The starting design was a 76-residue minibinder modelled against the ribosomal silencing factor RsfS from Gammaproteobacteria, which it met with its first and fourth helices. All structures were computed, and whether a change raised or lowered binding was a prediction that no measurement confirmed.

Target sequence: MNIEKSIDTILKVLEDNKALDVIVFEVSKLTSISDYMIIASGRSSRQVNSISEKVTEAAKENGLVLLGTEGKKEGDWVLVDLGDIIVHIMHPDTREYYQLEKLWSSVTIEAEQAEKAEQGQ

Starting design: SHERIPYAPAKRLARRLLAEIENEEEKEILRKILKALEQGKSPEEVIKLIEELFKKVSSKDVKIQNSLEFIRRIMQ

Structure prediction before any mutation:
Amino acid sequence: MNIEKSIDTILKVLEDNKALDVIVFEVSKLTSISDYMIIASGRSSRQVNSISEKVTEAAKENGLVLLGTEGKKEGDWVLVDLGDIIVHIMHPDTREYYQLEKLWSSVTIEAEQAEKAEQGQ
Amino acid sequence: SHERIPYAPAKRLARRLLAEIENEEEKEILRKILKALEQGKSPEEVIKLIEELFKKVSSKDVKIQNSLEFIRRIMQ
Repeated sequence: MNIEKSIDTILKVLEDNKALDVIVFEVSKLTSISDYMIIASGRSSRQVNSISEKVTEAAKENGLVLLGTEGKKEGDWVLVDLGDIIVHIMHPDTREYYQLEKLWSSVTIEAEQAEKAEQGQ
Repeated sequence: SHERIPYAPAKRLARRLLAEIENEEEKEILRKILKALEQGKSPEEVIKLIEELFKKVSSKDVKIQNSLEFIRRIMQ
């Protein structure tokens, strides 16, 4: 299954399960960890765990790579490792504290400044 | 008994980064980081090892630098 279909499959699962504030980062030029990071929230620890289970079920059903999951016990931050895609499902309080989106914005700004410097302008 | 919130994500991310590093000295420090996370060492101890690795990684390895910064930030 190509990467675009894989992302669409995951986004559909997140939507069907009422995940909040879903965002997709294409990070292949920013980090060695993965090509895409998907970040979403559940309204409660129980919903975070439920959404993460639906994501892993959908990955298995659709033949996506599933390398593992982390953090399911407490429902604060569940990481689903799908190889080229990493999905972060977080309680809103935990998401606010760690501000993962801000890290990628910060890194993107630094990359843009370096690109401008290379251009000689 | 129960793991601090960032340790499980940090371990997965560190394992992913370990697969991407070719330099053996850098890999050895990253293995120490992973071991410290597995053992539940304090955030301060983990960050110290991360900073040690930062000193070894070339400034031109931007993707590795960013990956390591991501892990460092979540350990704060």

Helix 1 lay across the target's strands, with binder Pro9 and Leu13 on target Trp77 and Leu79, respectively, and binder Arg12, Arg15 and Arg16 forming salt bridges to an acidic patch at target Glu70 and Asp81. On helix 4, binder Lys63, Asn66 and Ser67 hydrogen-bonded to the target loop spanning Ser28 to Ile33, while binder Phe70 occupied a hydrophobic site formed by target Met37, Leu100, Leu103 and Trp104. Each variant was made from, and compared with, the best design so far, termed the incumbent. Mutations always refer to the binder.

Arg12Lys, in helix 1, decreased predicted affinity and was not kept. Arginine had formed salt bridges with target Glu70 and Asp81, whereas lysine kept similar packing but bridged only to Asp81. As the charge was unchanged, the site may suit a flat group with several hydrogen-bonding nitrogens better than a lone amine.

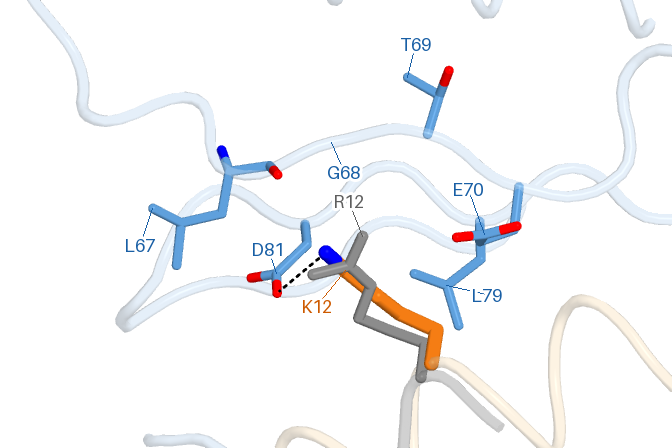
Arg12Lys near target Glu70, Leu79 and Asp81, with the old side chain in gray, the new one in orange and target residues in blue. Dashes in these pictures mark polar contacts in a single prediction; the text goes by what most predictions agree on, which may be fewer bonds.

The variant Pro9Tyr/Ser67Glu/Gln76Met was inferior by the score. Tyrosine extended from target Trp77 to Leu79 and hydrogen-bonded to His88, but binder Arg12 lost its packing on target Leu79 and Asp81, perhaps through crowding. Glu67 retained the serine's contacts, and the backbone of the binder's terminal Met76 bonded to target Tyr97. The added hydrogen bonds brought no net benefit, and no single mutation could be blamed.

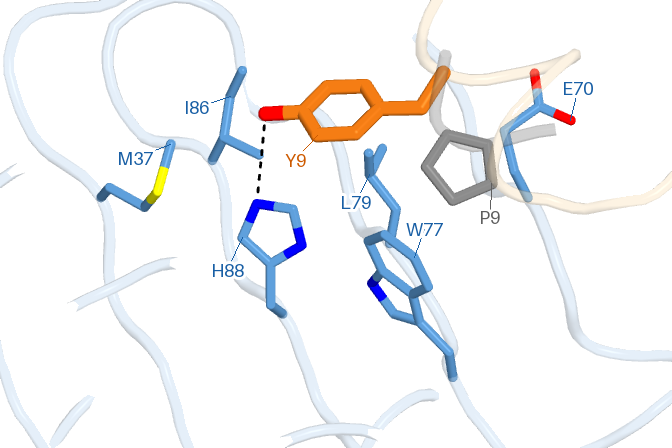
Pro9Tyr with target Trp77, Leu79 and His88.

Ala8Val/Leu17Arg/Lys63Ser was predicted to weaken binding greatly, and no reliable bound arrangement emerged. In helix 1, Ala8 and Leu17 had only grazed the target, whereas Lys63 had lain along target Lys29 to Thr31 and bonded to the Ser28 backbone. Serine is probably too short for that role, although the other mutations might have disturbed the binder's fold.

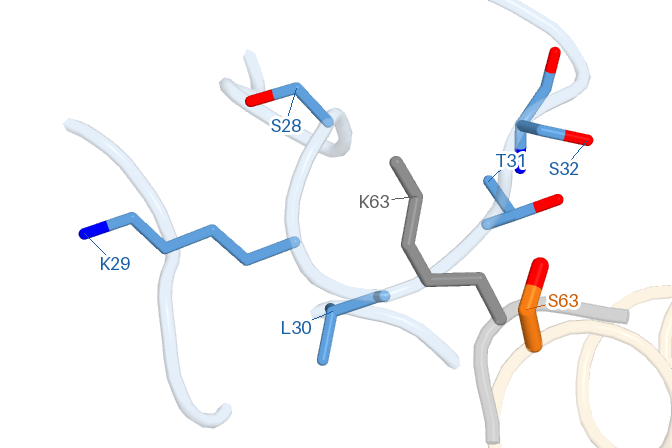
Lys63Ser beside the target loop from Ser28 to Ser32.

With Arg73Trp, in helix 4, predicted affinity increased, and the variant became the incumbent. Arginine had packed only on target Leu103. Tryptophan kept that contact, spread onto Gln99 and Lys102, and hydrogen-bonded to the backbone of Tyr98. The indole probably suited this partly polar surface because it combines a broad nonpolar face with a hydrogen-bond donor.

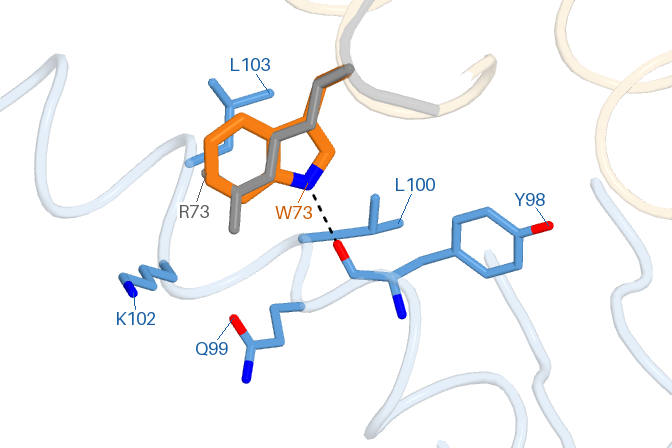
Arg73Trp against target Tyr98, Gln99, Lys102 and Leu103.

Ser67Glu/Phe70Tyr, also in helix 4, produced a large decrease in predicted affinity. Tyrosine kept the phenylalanine's packing and added a hydrogen bond to target His88, while glutamate still bonded to the loop at target Thr31 and Ser32. In helix 1, however, Leu13 lost contact with target Leu79, and Arg16 its packing on target Gly83. A larger, charged residue pressed against the loop may have shifted the binder, but the two mutations were not separated.

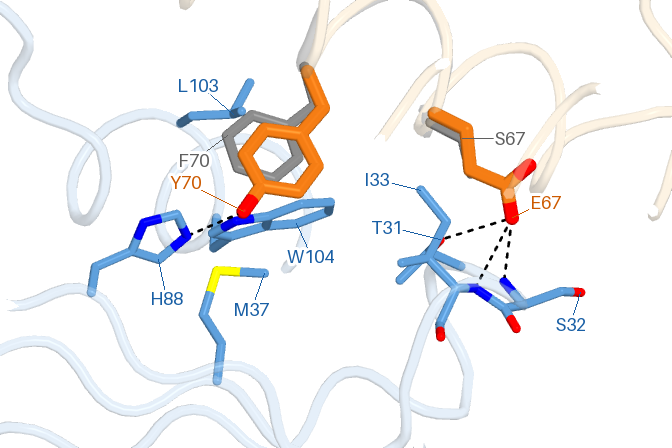
Phe70Tyr and Ser67Glu among target Thr31, Ser32, Ile33, Met37, His88 and Trp104.

Arg12Met/Trp73Leu/Ile74Val was predicted to weaken binding. Methionine preserved the packing at position 12 but could form neither salt bridge. In helix 4, leucine touched only target Tyr98, giving up the tryptophan's hydrogen bond and wider footprint, and valine kept the isoleucine's contact with target Trp77 while trading packing on Tyr98 for a backbone hydrogen bond. Any of these losses could have contributed.

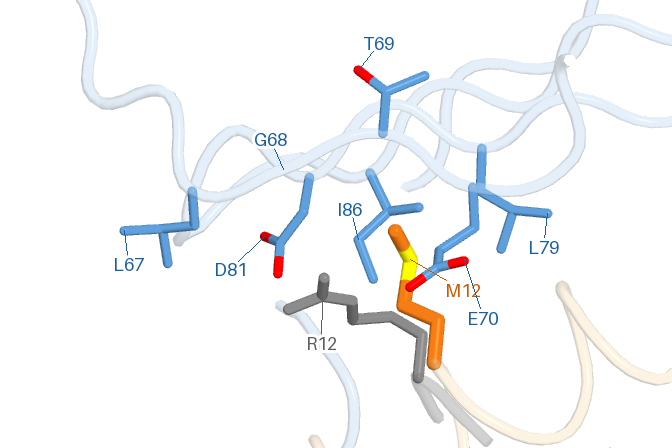
Arg12Met with target Glu70, Leu79 and Asp81.

Arg16Trp/Glu20Asn/Phe70Met proved far inferior by the score, and the complex could not be modelled with confidence. Arg16 had paired with target Asp81 and bonded to the backbones of Ile33 and Gly83, a network that tryptophan is unlikely to reproduce. The variant also replaced the ring in the hydrophobic site with a flexible chain and altered the residue resting on target Ser32, so the cause remained ambiguous.

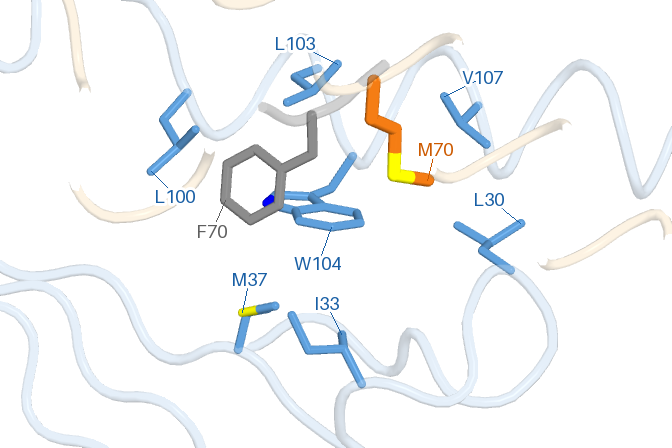
Phe70Met with target Met37, Leu100, Leu103 and Trp104.

Predicted affinity fell sharply with Ile74Asp, near the end of helix 4. Isoleucine had packed on target Trp77 and Tyr98, but aspartate touched only Trp77. Helix 1 also changed its contacts, with Ile5 leaving target Asp76 and Trp77, and Arg12 losing its salt bridge to target Glu70. The likely cost was that of stripping water from a carboxylate beside aromatic rings, with no positive partner to compensate.

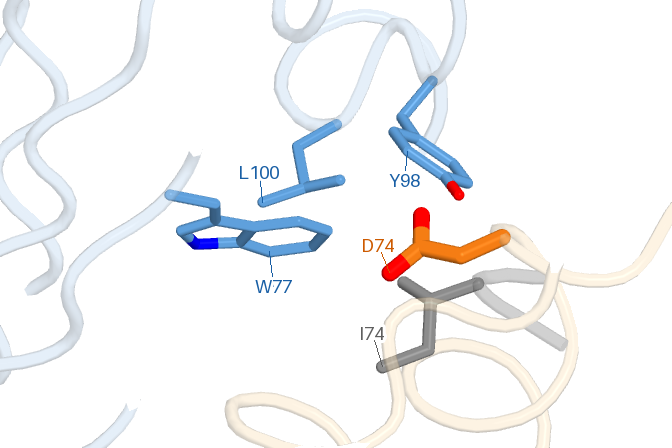
Ile74Asp beside target Trp77, Tyr98 and Leu100.

Glu20Trp, in helix 1, left predicted affinity essentially unchanged and was not adopted. Tryptophan packed on target Ser32, as glutamate had, and added a hydrogen bond to its backbone. A lone serine at the rim presumably offered a large ring little surface to bury.

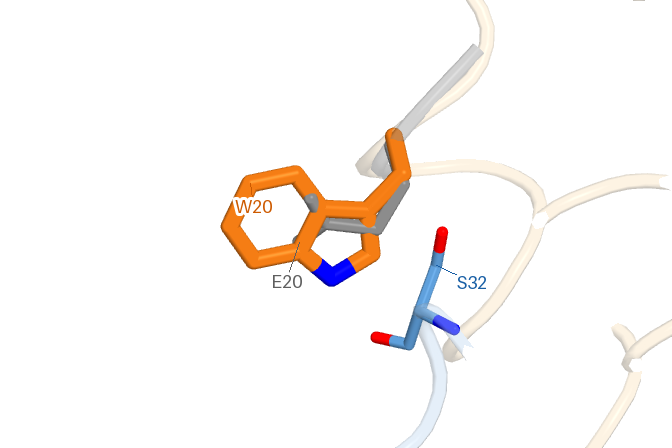
Glu20Trp next to target Ser32.

Pro6Ala/Arg12His, both in helix 1, was predicted to strengthen binding and replaced the incumbent. Alanine packed on target Tyr98 as proline had. Histidine retained the packing on target Glu70, Leu79 and Asp81, with a hydrogen bond to Asp81 in place of the salt bridges, which were therefore dispensable in this setting. The contacts did not explain the gain. A compact polar ring may have fitted well, or alanine may have steadied the helix.

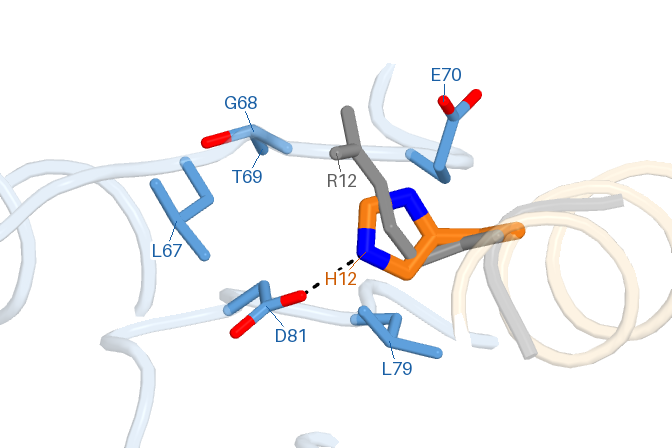
Arg12His with target Glu70, Leu79 and Asp81.

For Ile5Phe/Glu20Asp/Phe70Trp, predicted affinity decreased greatly. At the start of helix 1, phenylalanine lost the isoleucine's contacts with target Trp77 and Tyr98 and lay on Glu74 and Asp76. Aspartate hydrogen-bonded to target Ser32, and the new tryptophan additionally reached target Ile33. Meanwhile, binder Arg16 and Ser67 lost hydrogen bonds to the target backbone, and binder Leu13 left target Leu79, suggesting that the added bulk unseated both helices.

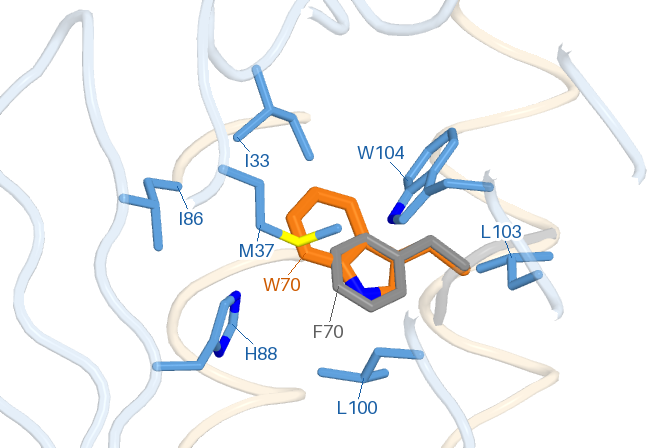
Phe70Trp among target Ile33, Met37, Leu103 and Trp104.

Ala8Tyr/His12Phe/Leu13Phe, all in helix 1, was inferior by the score. Tyrosine packed on target Gly71, which alanine had scarcely reached. Phe12 gained target Ile86 but lacked the hydrogen bond to Asp81. Phe13 extended to target Met37 and His88, while binder Phe70 lost Met37, as though the rings competed for space. Crowding and the loss of a polar partner for Asp81 were both plausible causes.

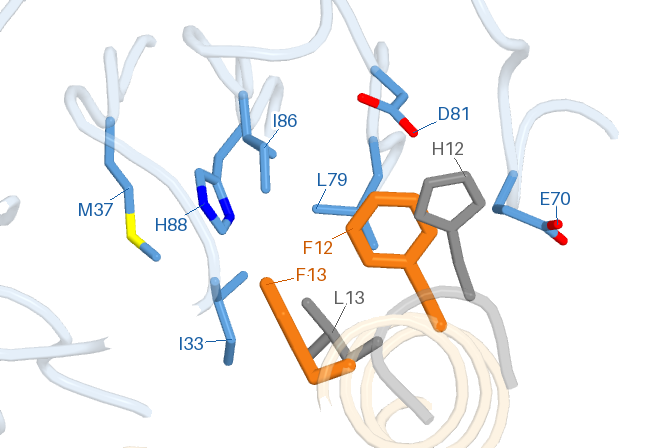
His12Phe and Leu13Phe with target Ile33, Met37, Leu79, Asp81, Ile86 and His88.

His12Arg/Phe70Leu/Trp73Arg lowered predicted affinity. Arg12 recovered its salt bridges to target Glu70 and Asp81, but leucine fell short of target Met37, and Arg73 only skimmed the surface that tryptophan had covered. Reduced packing by helix 4 was a likely cause, consistent with the earlier gain from Arg73Trp alone.

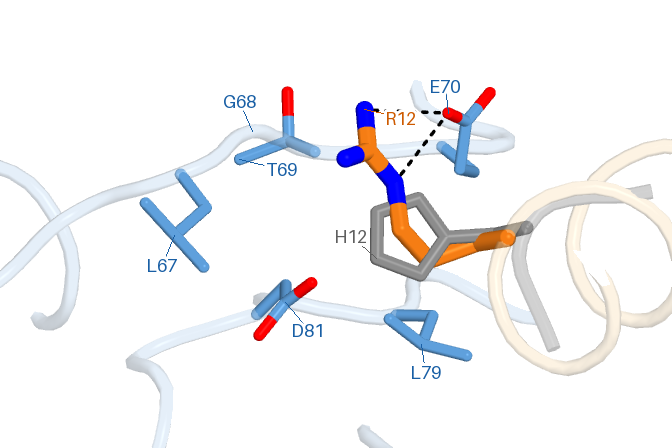
His12Arg near target Glu70, Leu79 and Asp81.

Ala8Leu made no appreciable difference to predicted affinity, and the incumbent stood. Like alanine, leucine made only glancing contact with target Glu70 and Gly71, so its extra nonpolar surface probably remained exposed at the edge of helix 1.

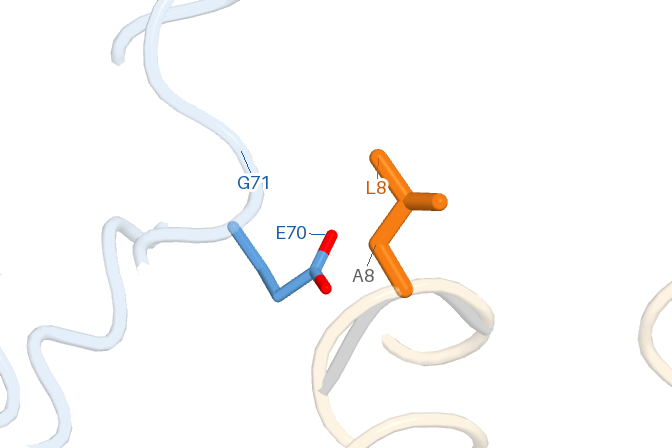
Ala8Leu beside target Glu70 and Gly71.

Arg4Lys/Phe54Arg, in helices 1 and 3, was about level with the incumbent by the score and was set aside. Neither position contacted the target consistently before or after mutation, which probably accounted for the tolerance.

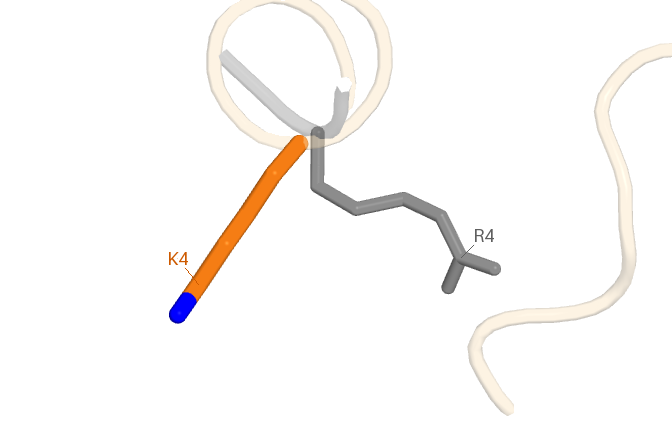
Arg4Lys, with no target residue close enough to be drawn.

Ile5Ser/Pro9Val/Phe70Tyr increased predicted affinity and became the incumbent. Serine hydrogen-bonded to target Asp76, on which isoleucine had merely packed, and stayed against Trp77. Valine added target Leu79 to the proline's contact with Trp77, and tyrosine kept the phenylalanine's packing while bonding to target His88. Binder His2 also engaged target Asp76, Thr94 and Tyr98, although binder Ile74 lost its packing on Tyr98. The credit could not be divided, but the result pointed to Ser67Glu, or the pairing, as the likelier problem in Ser67Glu/Phe70Tyr.

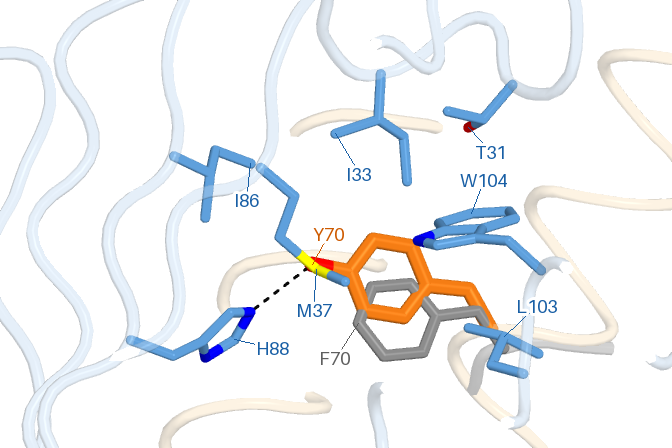
Phe70Tyr with target Met37, His88, Leu103 and Trp104.

That variant, Ile5Ser/Pro6Ala/Pro9Val/Arg12His/Phe70Tyr/Arg73Trp relative to the start, was the best overall. It was far superior to the starting design by the score, and its interface was modelled with confidence.

Final design: SHERSAYAVAKHLARRLLAEIENEEEKEILRKILKALEQGKSPEEVIKLIEELFKKVSSKDVKIQNSLEYIRWIMQ

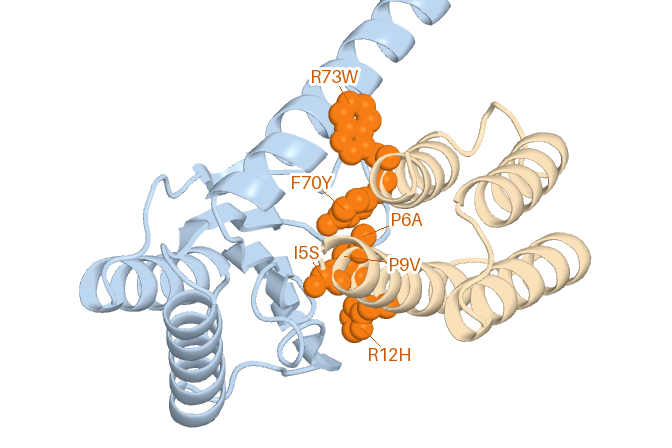
The final complex, with the target in pale blue, the binder in pale orange and the side chains that differ from the start as orange spheres.

On helix 4, the predictions favored tryptophan at binder position 73, covering target Lys102 and Leu103 and bonding to the Tyr98 backbone; this was the only gain traced to a single mutation. They also favored a nonpolar residue at 74 against target Trp77, and a six-membered aromatic ring at 70 against target Met37, Leu103 and Trp104, with tyrosine able to bond to His88. Binder Lys63, Asn66 and Ser67 held the target loop in every incumbent.

On helix 1, the favored design placed small residues at 5, 6 and 9, a polar ring at 12 and arginine at 16 facing target Asp81, and leucine at 13 on target Ile33. Enlarging the peripheral positions 8 and 20 on their own brought no predicted gain. The clearest thing to avoid was aspartate at 74. With less certainty, because they were tried only in combinations, the predictions also disfavored glutamate at 67, the loss of Arg16 or Lys63, and bulky rings at 5, 9 or 13, even where these added contacts.